# Fitting a minibinder to a primase/polymerase domain

The surface this binder covers combines a helix bearing alanine, histidine and tryptophan, the extended start of the chain, and several nearby loops. It belongs to the target, the N-terminal domain of a bifunctional DNA primase/polymerase.

Target sequence: MRAHLVTGAEREAAVRHWLLAALPDGERTAAAADWATRGVTVLPCGTLFSAARLPADIVASAAGSADWATIDRYLAASFDGPVFCTGDRGLYVALVPPSAVRTWTVPGVALLGRGSAVTVPAPGLTRDRTARPYWAVPMKSPGVLCLPEDVANIAHRGLRRGLSCG

Starting 80-residue minibinder: MVRLDRFPRPGSSVYLSNPPPEDTEGVGVFLFVNESGTVNIFVGDTVFEFRNLREARRALRSPRFQRRLERAIRRAARRR

Predicted starting complex, target first:
Amino acid sequence: MRAHLVTGAEREAAVRHWLLAALPDGERTAAAADWATRGVTVLPCGTLFSAARLPADIVASAAGSADWATIDRYLAASFDGPVFCTGDRGLYVALVPPSAVRTWTVPGVALLGRGSAVTVPAPGLTRDRTARPYWAVPMKSPGVLCLPEDVANIAHRGLRRGLSCG
Amino acid sequence: MVRLDRFPRPGSSVYLSNPPPEDTEGVGVFLFVNESGTVNIFVGDTVFEFRNLREARRALRSPRFQRRLERAIRRAARRR
Repeated sequence: MRAHLVTGAEREAAVRHWLLAALPDGERTAAAADWATRGVTVLPCGTLFSAARLPADIVASAAGSADWATIDRYLAASFDGPVFCTGDRGLYVALVPPSAVRTWTVPGVALLGRGSAVTVPAPGLTRDRTARPYWAVPMKSPGVLCLPEDVANIAHRGLRRGLSCG
Repeated sequence: MVRLDRFPRPGSSVYLSNPPPEDTEGVGVFLFVNESGTVNIFVGDTVFEFRNLREARRALRSPRFQRRLERAIRRAARRR
């Protein structure tokens, strides 16, 4: 076994394949082509990950800022797992373990589990220069997901600050 | 015991251990063969690197590596 010299490109490729593993084998090539041509593909929830949909205004309130770069830094400091922003910038979607569905009680935040699907940007799309979906916090390694508790904490902080409109 | 029963090509991957759909407490063990032919095994934040698939297969048969893998699995499980 050698020293830790996984390249960024190798890690991104591994993350790409991990996400596609949410699909049956026969559907993975088409999904990869969607990423290459459209920048997004649809992935099912409930087996490898579930998706917590945080309204952008709640996230902005939690961060204390409407500035996109400030929000992205806040998210990167708040999550160890992946969070992407939708193309209309209305949602931040945090990928969480599928088990989160069992105890999910966060008001204002929908958790998409088995039977649902999400439109996921290609790994490596980490900048928003064209209002495309992008990863505000990229997946660090295959299968490293957000803690549901971290998602809940941000949602509650944003709700509290939104109610305190002094 | 984590095993590799297939021979993945460069640029492809295999789950060596994946939680079944009904069991969400499991920790995934994900093997990826890089385009260069080197191999990584990912367990949460932990990465094991091998020069090639043969070396990775040899390690997976080793009790010493299996213990290292189990420790990585436990560490990853504490973060879920």

Nothing here is measured: all structures and outcomes are computed predictions. Each step makes one or more swaps in the running best binder and is judged against it.

## Step 1: F42H and R68F

What happens to binding when the binder carries F42H and R68F?

Result: Binding is predicted to deteriorate, so the starting design stays. Binder Phe42 originally rests against target Ala14 and Pro142, and binder Arg68 against target Met1. The variant cannot be placed reliably, and either swap could be responsible.

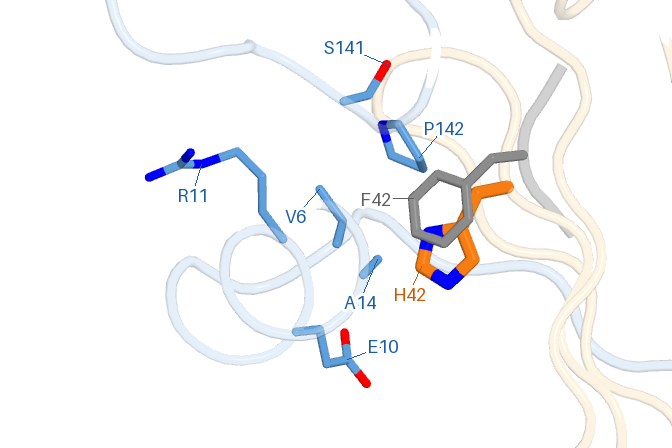
F42H (old side chain gray, new orange) is shown with target residues in blue, including Ala14 and Pro142. Only one of the repeated predictions is pictured each time, with dashes for its possible hydrogen bonds; some don't hold up in repeat predictions, and the text doesn't count them.

## Step 2: Y15F

How would Y15F change engagement with the target?

Result: It strengthens predicted engagement and is carried forward. On the binder's first strand, Tyr15 hydrogen-bonds to target Trp18 and lies against both it and target Leu48. Phenylalanine gives up the bond, keeps both neighbours and adds target Ala21. This largely nonpolar patch seems to prefer a ring without a hydroxyl.

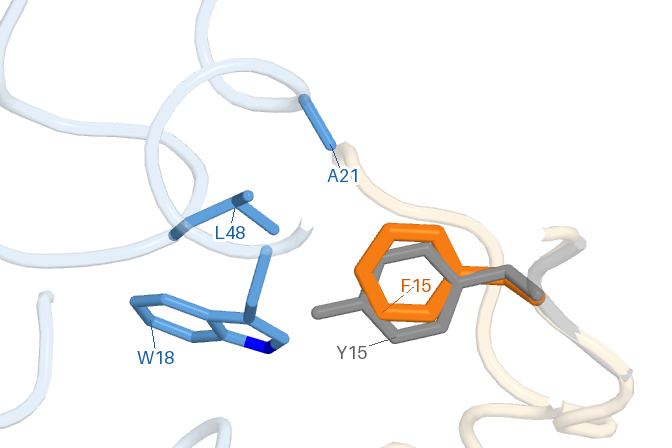
Y15F is shown beside target Trp18, Ala21 and Leu48.

## Step 3: F42Q, V47L and R79E

How would you characterise the outcome of F42Q, V47L and R79E?

Result: Severely impaired binding is predicted, and the swaps are dropped. Beforehand, binder Phe42 covers target Ala14 and Pro142, binder Val47 grazes the target, and binder Arg79 sits near target Lys140. Glutamate could relieve that charge repulsion, yet no dependable complex emerges. Putting polar glutamine on a nonpolar patch is one plausible cause.

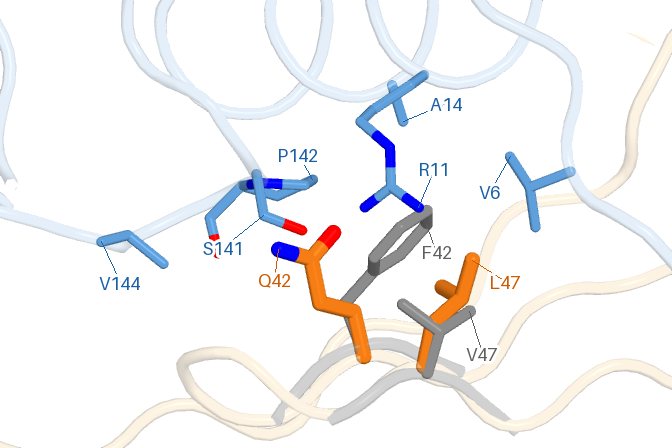
V47L and F42Q are overlaid on the earlier pose, near target Val6, Ala14 and Pro142.

## Step 4: F42L

Relative to the running best, would F42L be expected to raise or lower binding?

Result: Lower it sharply, the model predicts, so binder Phe42 stays. Without this third-strand ring against target Ala14 and Pro142, the binder has no convincing placement. Leucine is also hydrophobic, which suggests that the ring's size and flat shape matter.

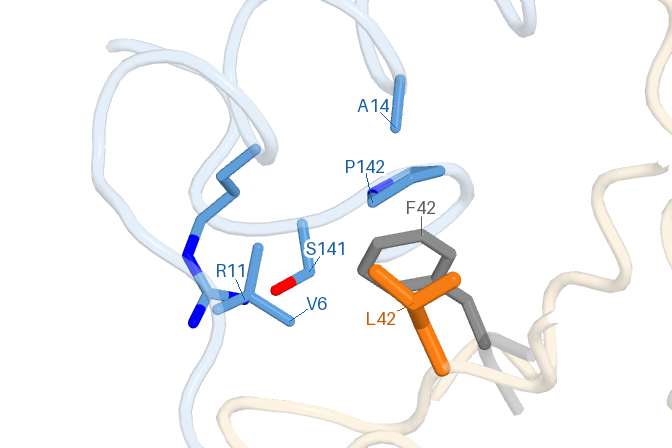
F42L is shown with target Arg11, Ala14 and Pro142.

## Step 5: F15W and E49D

What happens if we go with F15W and E49D?

Result: Predicted binding gets much weaker, and neither is kept. Tryptophan retains target Trp18 but loses Ala21 and Leu48. On the binder's fourth strand, aspartate retains target His4 but loses Val6 and Leu5, including a hydrogen bond to the latter's backbone. The binder shifts, perhaps because one side chain is too bulky or the other too short.

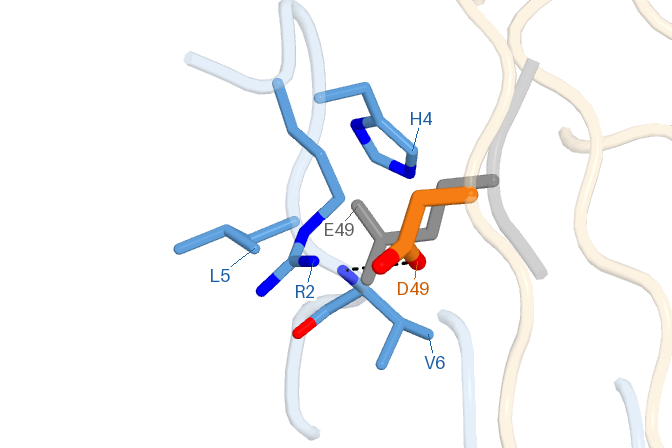
E49D is shown beside target Arg2, His4, Leu5 and Val6.

## Step 6: F32Y, N40F and E49V

Do F32Y, N40F and E49V impair binding?

Result: No, predicted binding improves, and all three enter the running best. Binder Tyr32 keeps the old ring's contacts with target Ala13, Ala14 and His17. Where binder Asn40 only brushes target Val6, phenylalanine presses against target Val6 and Glu10. Binder Val49 holds target His4 but releases Leu5 and Val6. The added ring may bury enough surface to compensate, though no swap is tested alone.

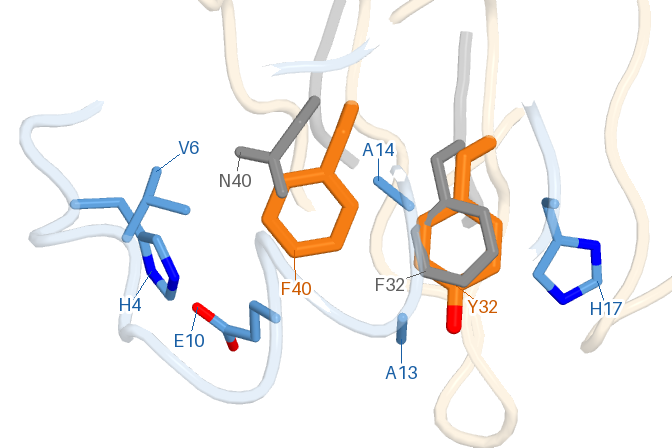
F32Y and N40F are shown with target Val6, Glu10, Ala13, Ala14 and His17.

## Step 7: F15D and F42L

What happens to binding when the binder carries F15D and F42L?

Result: Modelled binding deteriorates greatly, and both are discarded. The binder loses the rings covering target Trp18, Leu48, Ala14 and Pro142, and its position becomes uncertain. F42L is damaging alone in step 4, and burying a charged aspartate probably adds a cost.

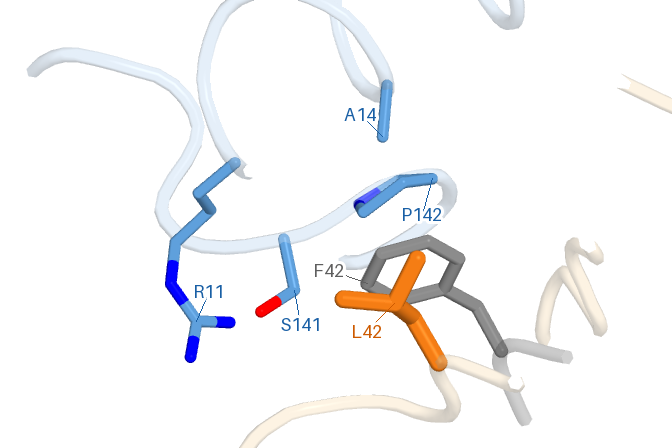
F42L is shown among target Arg11, Ala14, Ser141 and Pro142.

## Step 8: G11L and D45L

How would G11L and D45L change engagement?

Result: They weaken predicted engagement and are dropped. Binder Leu11, like the glycine, only skims target His17. In a binder loop, Leu45 replaces aspartate's glancing contacts with packing against target Val144 and a backbone hydrogen bond to target Arg11. These gains do not explain the decline.

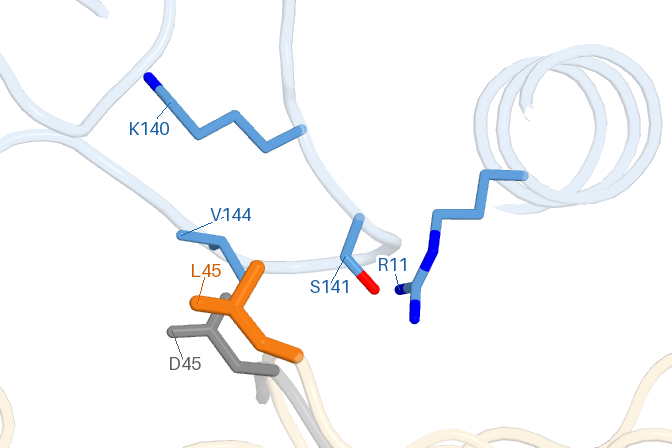
D45L is shown near target Arg11, Lys140, Ser141 and Val144.

## Step 9: F30T, Y32K and F48V

How would you characterise the outcome of F30T, Y32K and F48V?

Result: Heavily impaired binding is predicted, so the running best stands. Binder Phe30 normally meets target His17, Trp18 and Pro142, with binder Tyr32 alongside on the target helix, while binder Phe48 has no lasting contact. The variant finds no reliable pose, plausibly because small threonine and charged lysine cannot replace the second strand's broad rings.

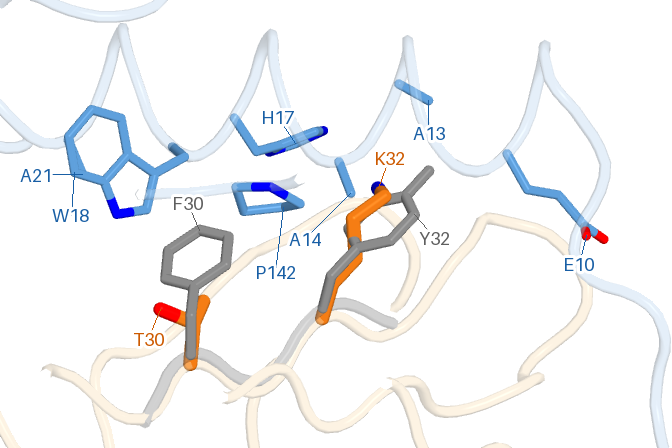
Y32K and F30T are overlaid on the earlier pose, with target Ala13, Ala14, His17, Trp18 and Pro142.

## Step 10: F15M, E22Q and F30Y

Would F15M, E22Q and F30Y be expected to raise or lower binding?

Result: Lower it greatly, by prediction, and none is kept. Binder Met15 keeps target Trp18 but loses Leu48. Binder Tyr30 hydrogen-bonds to the backbone of target Trp18 but stops packing against His17. Binder Gln22 settles on target Ser99 and Arg102, whereas glutamate scarcely reaches the surface. The lost packing may outweigh these polar gains.

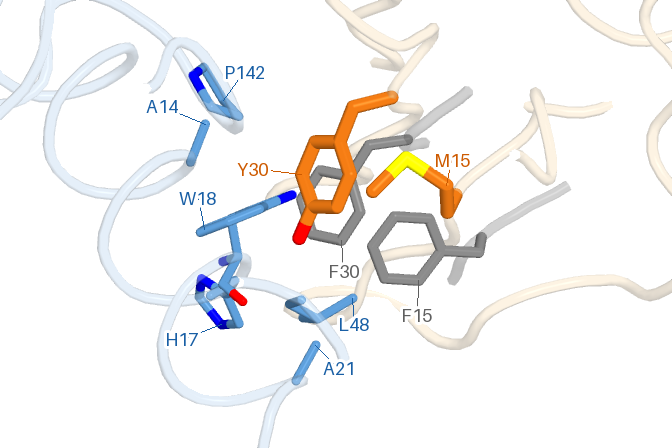
F30Y and F15M are shown with target His17, Trp18, Leu48 and Pro142.

## Step 11: D23N and D45T

What happens if we go with D23N and D45T?

Result: Predicted binding is roughly unchanged, and the running best stays. Binder position 23 loses a backbone hydrogen bond to target Arg102, while position 45 gains one to target Arg11. These loop changes may cancel, or simply matter little.

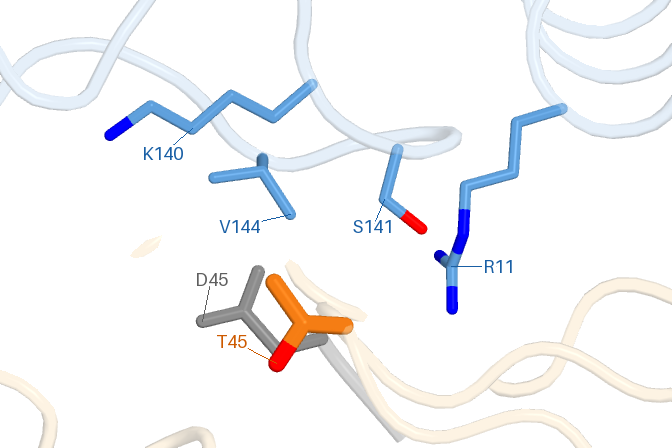
D45T is shown near target Arg11, Lys140, Ser141 and Val144.

## Step 12: N18R and G28S

Do N18R and G28S impair binding?

Result: No, computed binding improves, and both are carried forward. Neither original loop residue touches the target consistently. Now binder Arg18 lies against target Leu48, and binder Ser28 grazes target Trp18. Binder Pro21 also settles onto target Thr47 and Pro98, forming a backbone-to-backbone hydrogen bond with target Ser99. Together the swaps may help seat the loop.

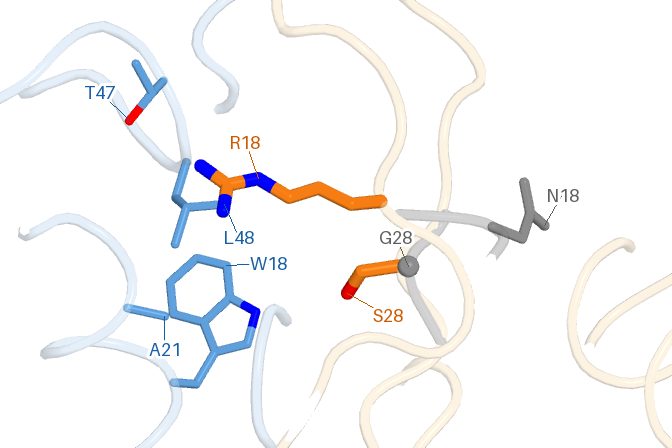
N18R and G28S are shown near target Trp18, Thr47 and Leu48, with the old binder overlaid on the new pose.

## Step 13: E22D and F30Y

What happens to binding when the binder carries E22D and F30Y?

Result: Predicted binding deteriorates sharply, and both are dropped. Binder Asp22 loses glutamate's faint contacts with target Ser99 and Arg102. Binder Tyr30 keeps the ring's partners and hydrogen-bonds to the backbone of target His17 and Trp18. However, binder Arg18 and Pro21 lose their packing, so either swap may unsettle that loop.

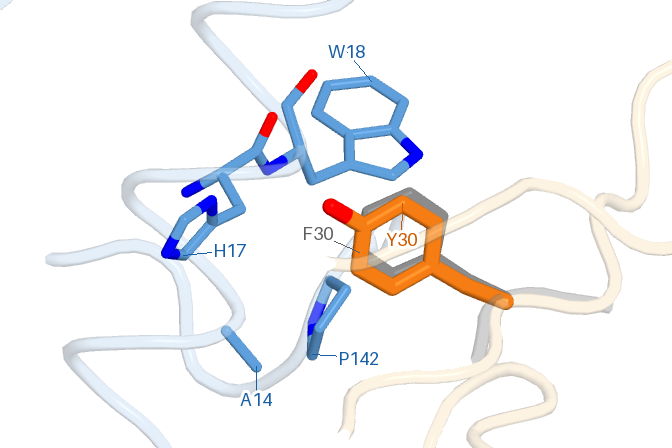
F30Y is shown with target Ala14, His17, Trp18 and Pro142.

## Step 14: S13N, Y32L and R51E

How would S13N, Y32L and R51E change engagement?

Result: They greatly weaken modelled engagement and are discarded. Binder Asn13 keeps serine's hydrogen bond to target His17 but not its packing, and binder Leu32 no longer reaches target Ala13. Binder position 51 has no stable contact either way. Binder Gly11 also loses its backbone bond to target His17, suggesting a looser fit along the helix.

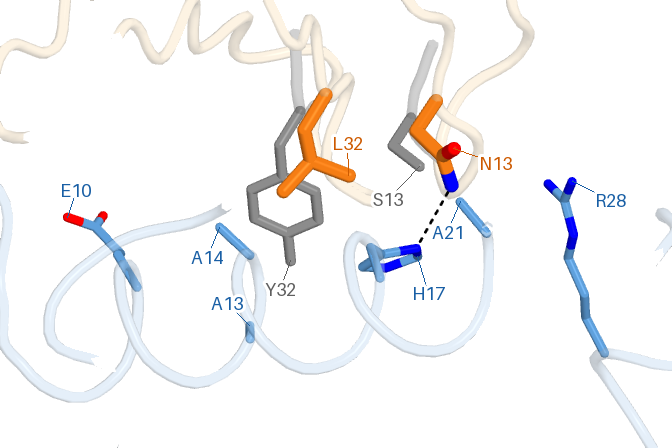
Y32L and S13N are shown beside target Ala13, Ala14 and His17.

## Step 15: R18Q and F48A

How would you characterise the outcome of R18Q and F48A?

Result: Essentially unchanged binding is predicted, so the running best stands. Binder Gln18 only brushes target Leu48, where arginine rests against it, and binder positions 48 and 50 both release target Met1. Those contacts appear dispensable, although a new backbone bond from binder Asp45 to target Arg11 may compensate.

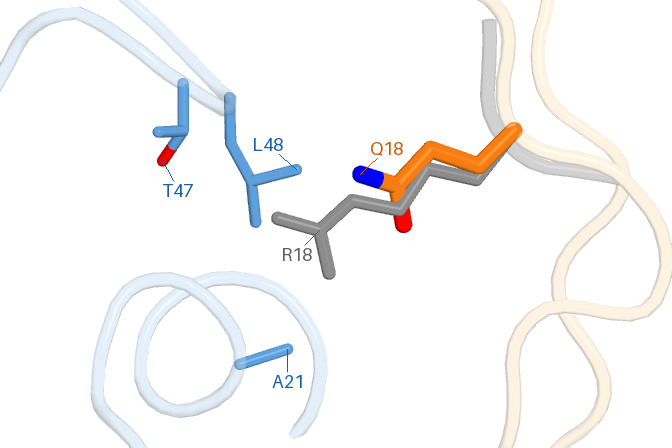
R18Q is shown near target Ala21, Thr47 and Leu48.

## Step 16: F30L

Relative to the running best, would F30L be expected to raise or lower binding?

Result: A large drop is predicted, so binder Phe30 stays. Leucine keeps target Pro142 and gains Ala14 but loses His17 and Trp18, and binder Pro21 loses its contacts too. A branched side chain seems unable to span the target's two aromatic residues as the flat ring does.

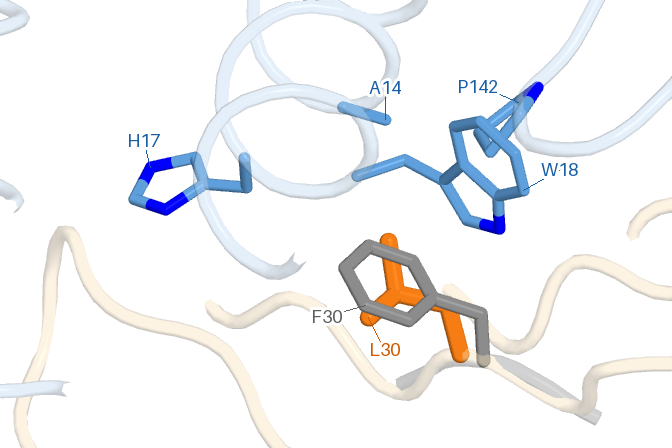
F30L is shown with target Ala14, His17, Trp18 and Pro142.

## What this target wants

The best design comes from step 12. It carries Y15F, N18R, G28S, F32Y, N40F and E49V, and is predicted to bind far better than the start, with a confidently modelled interface.

Final sequence: MVRLDRFPRPGSSVFLSRPPPEDTEGVSVFLYVNESGTVFIFVGDTVFVFRNLREARRALRSPRFQRRLERAIRRAARRR

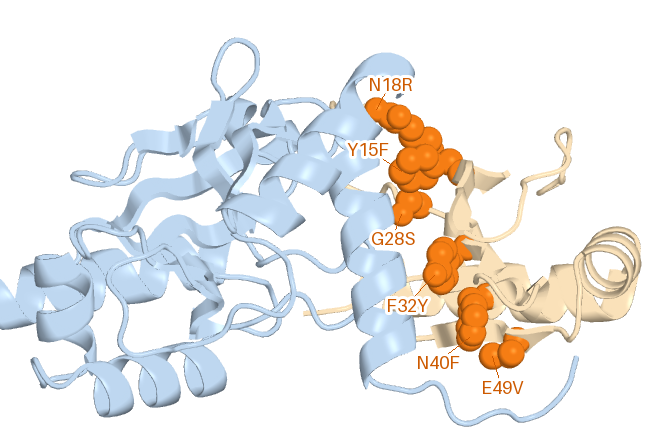
The final complex shows the target in pale blue and the binder in pale orange, with changed side chains as orange spheres.

The predictions favor an aromatic face on the binder's strands: Phe15 against target Trp18, Ala21 and Leu48; Phe30 against target His17, Trp18 and Pro142; and Phe42 against target Ala14 and Pro142. Single swaps support each of these choices.

With support only from combined swaps, they also favor binder Tyr32 on the target helix, Phe40 over target Val6 and Glu10, Val49 beside target His4, and a loop that seats binder Pro21 on target Thr47 and Pro98.

They argue against leucine at binder positions 30 and 42. Variants with polar replacements there, a non-aromatic residue at 32, or tryptophan, methionine or aspartate at 15 also fare poorly, though always alongside other swaps. Overall, the predictions favor preserving well-fitted rings over adding hydrogen bonds.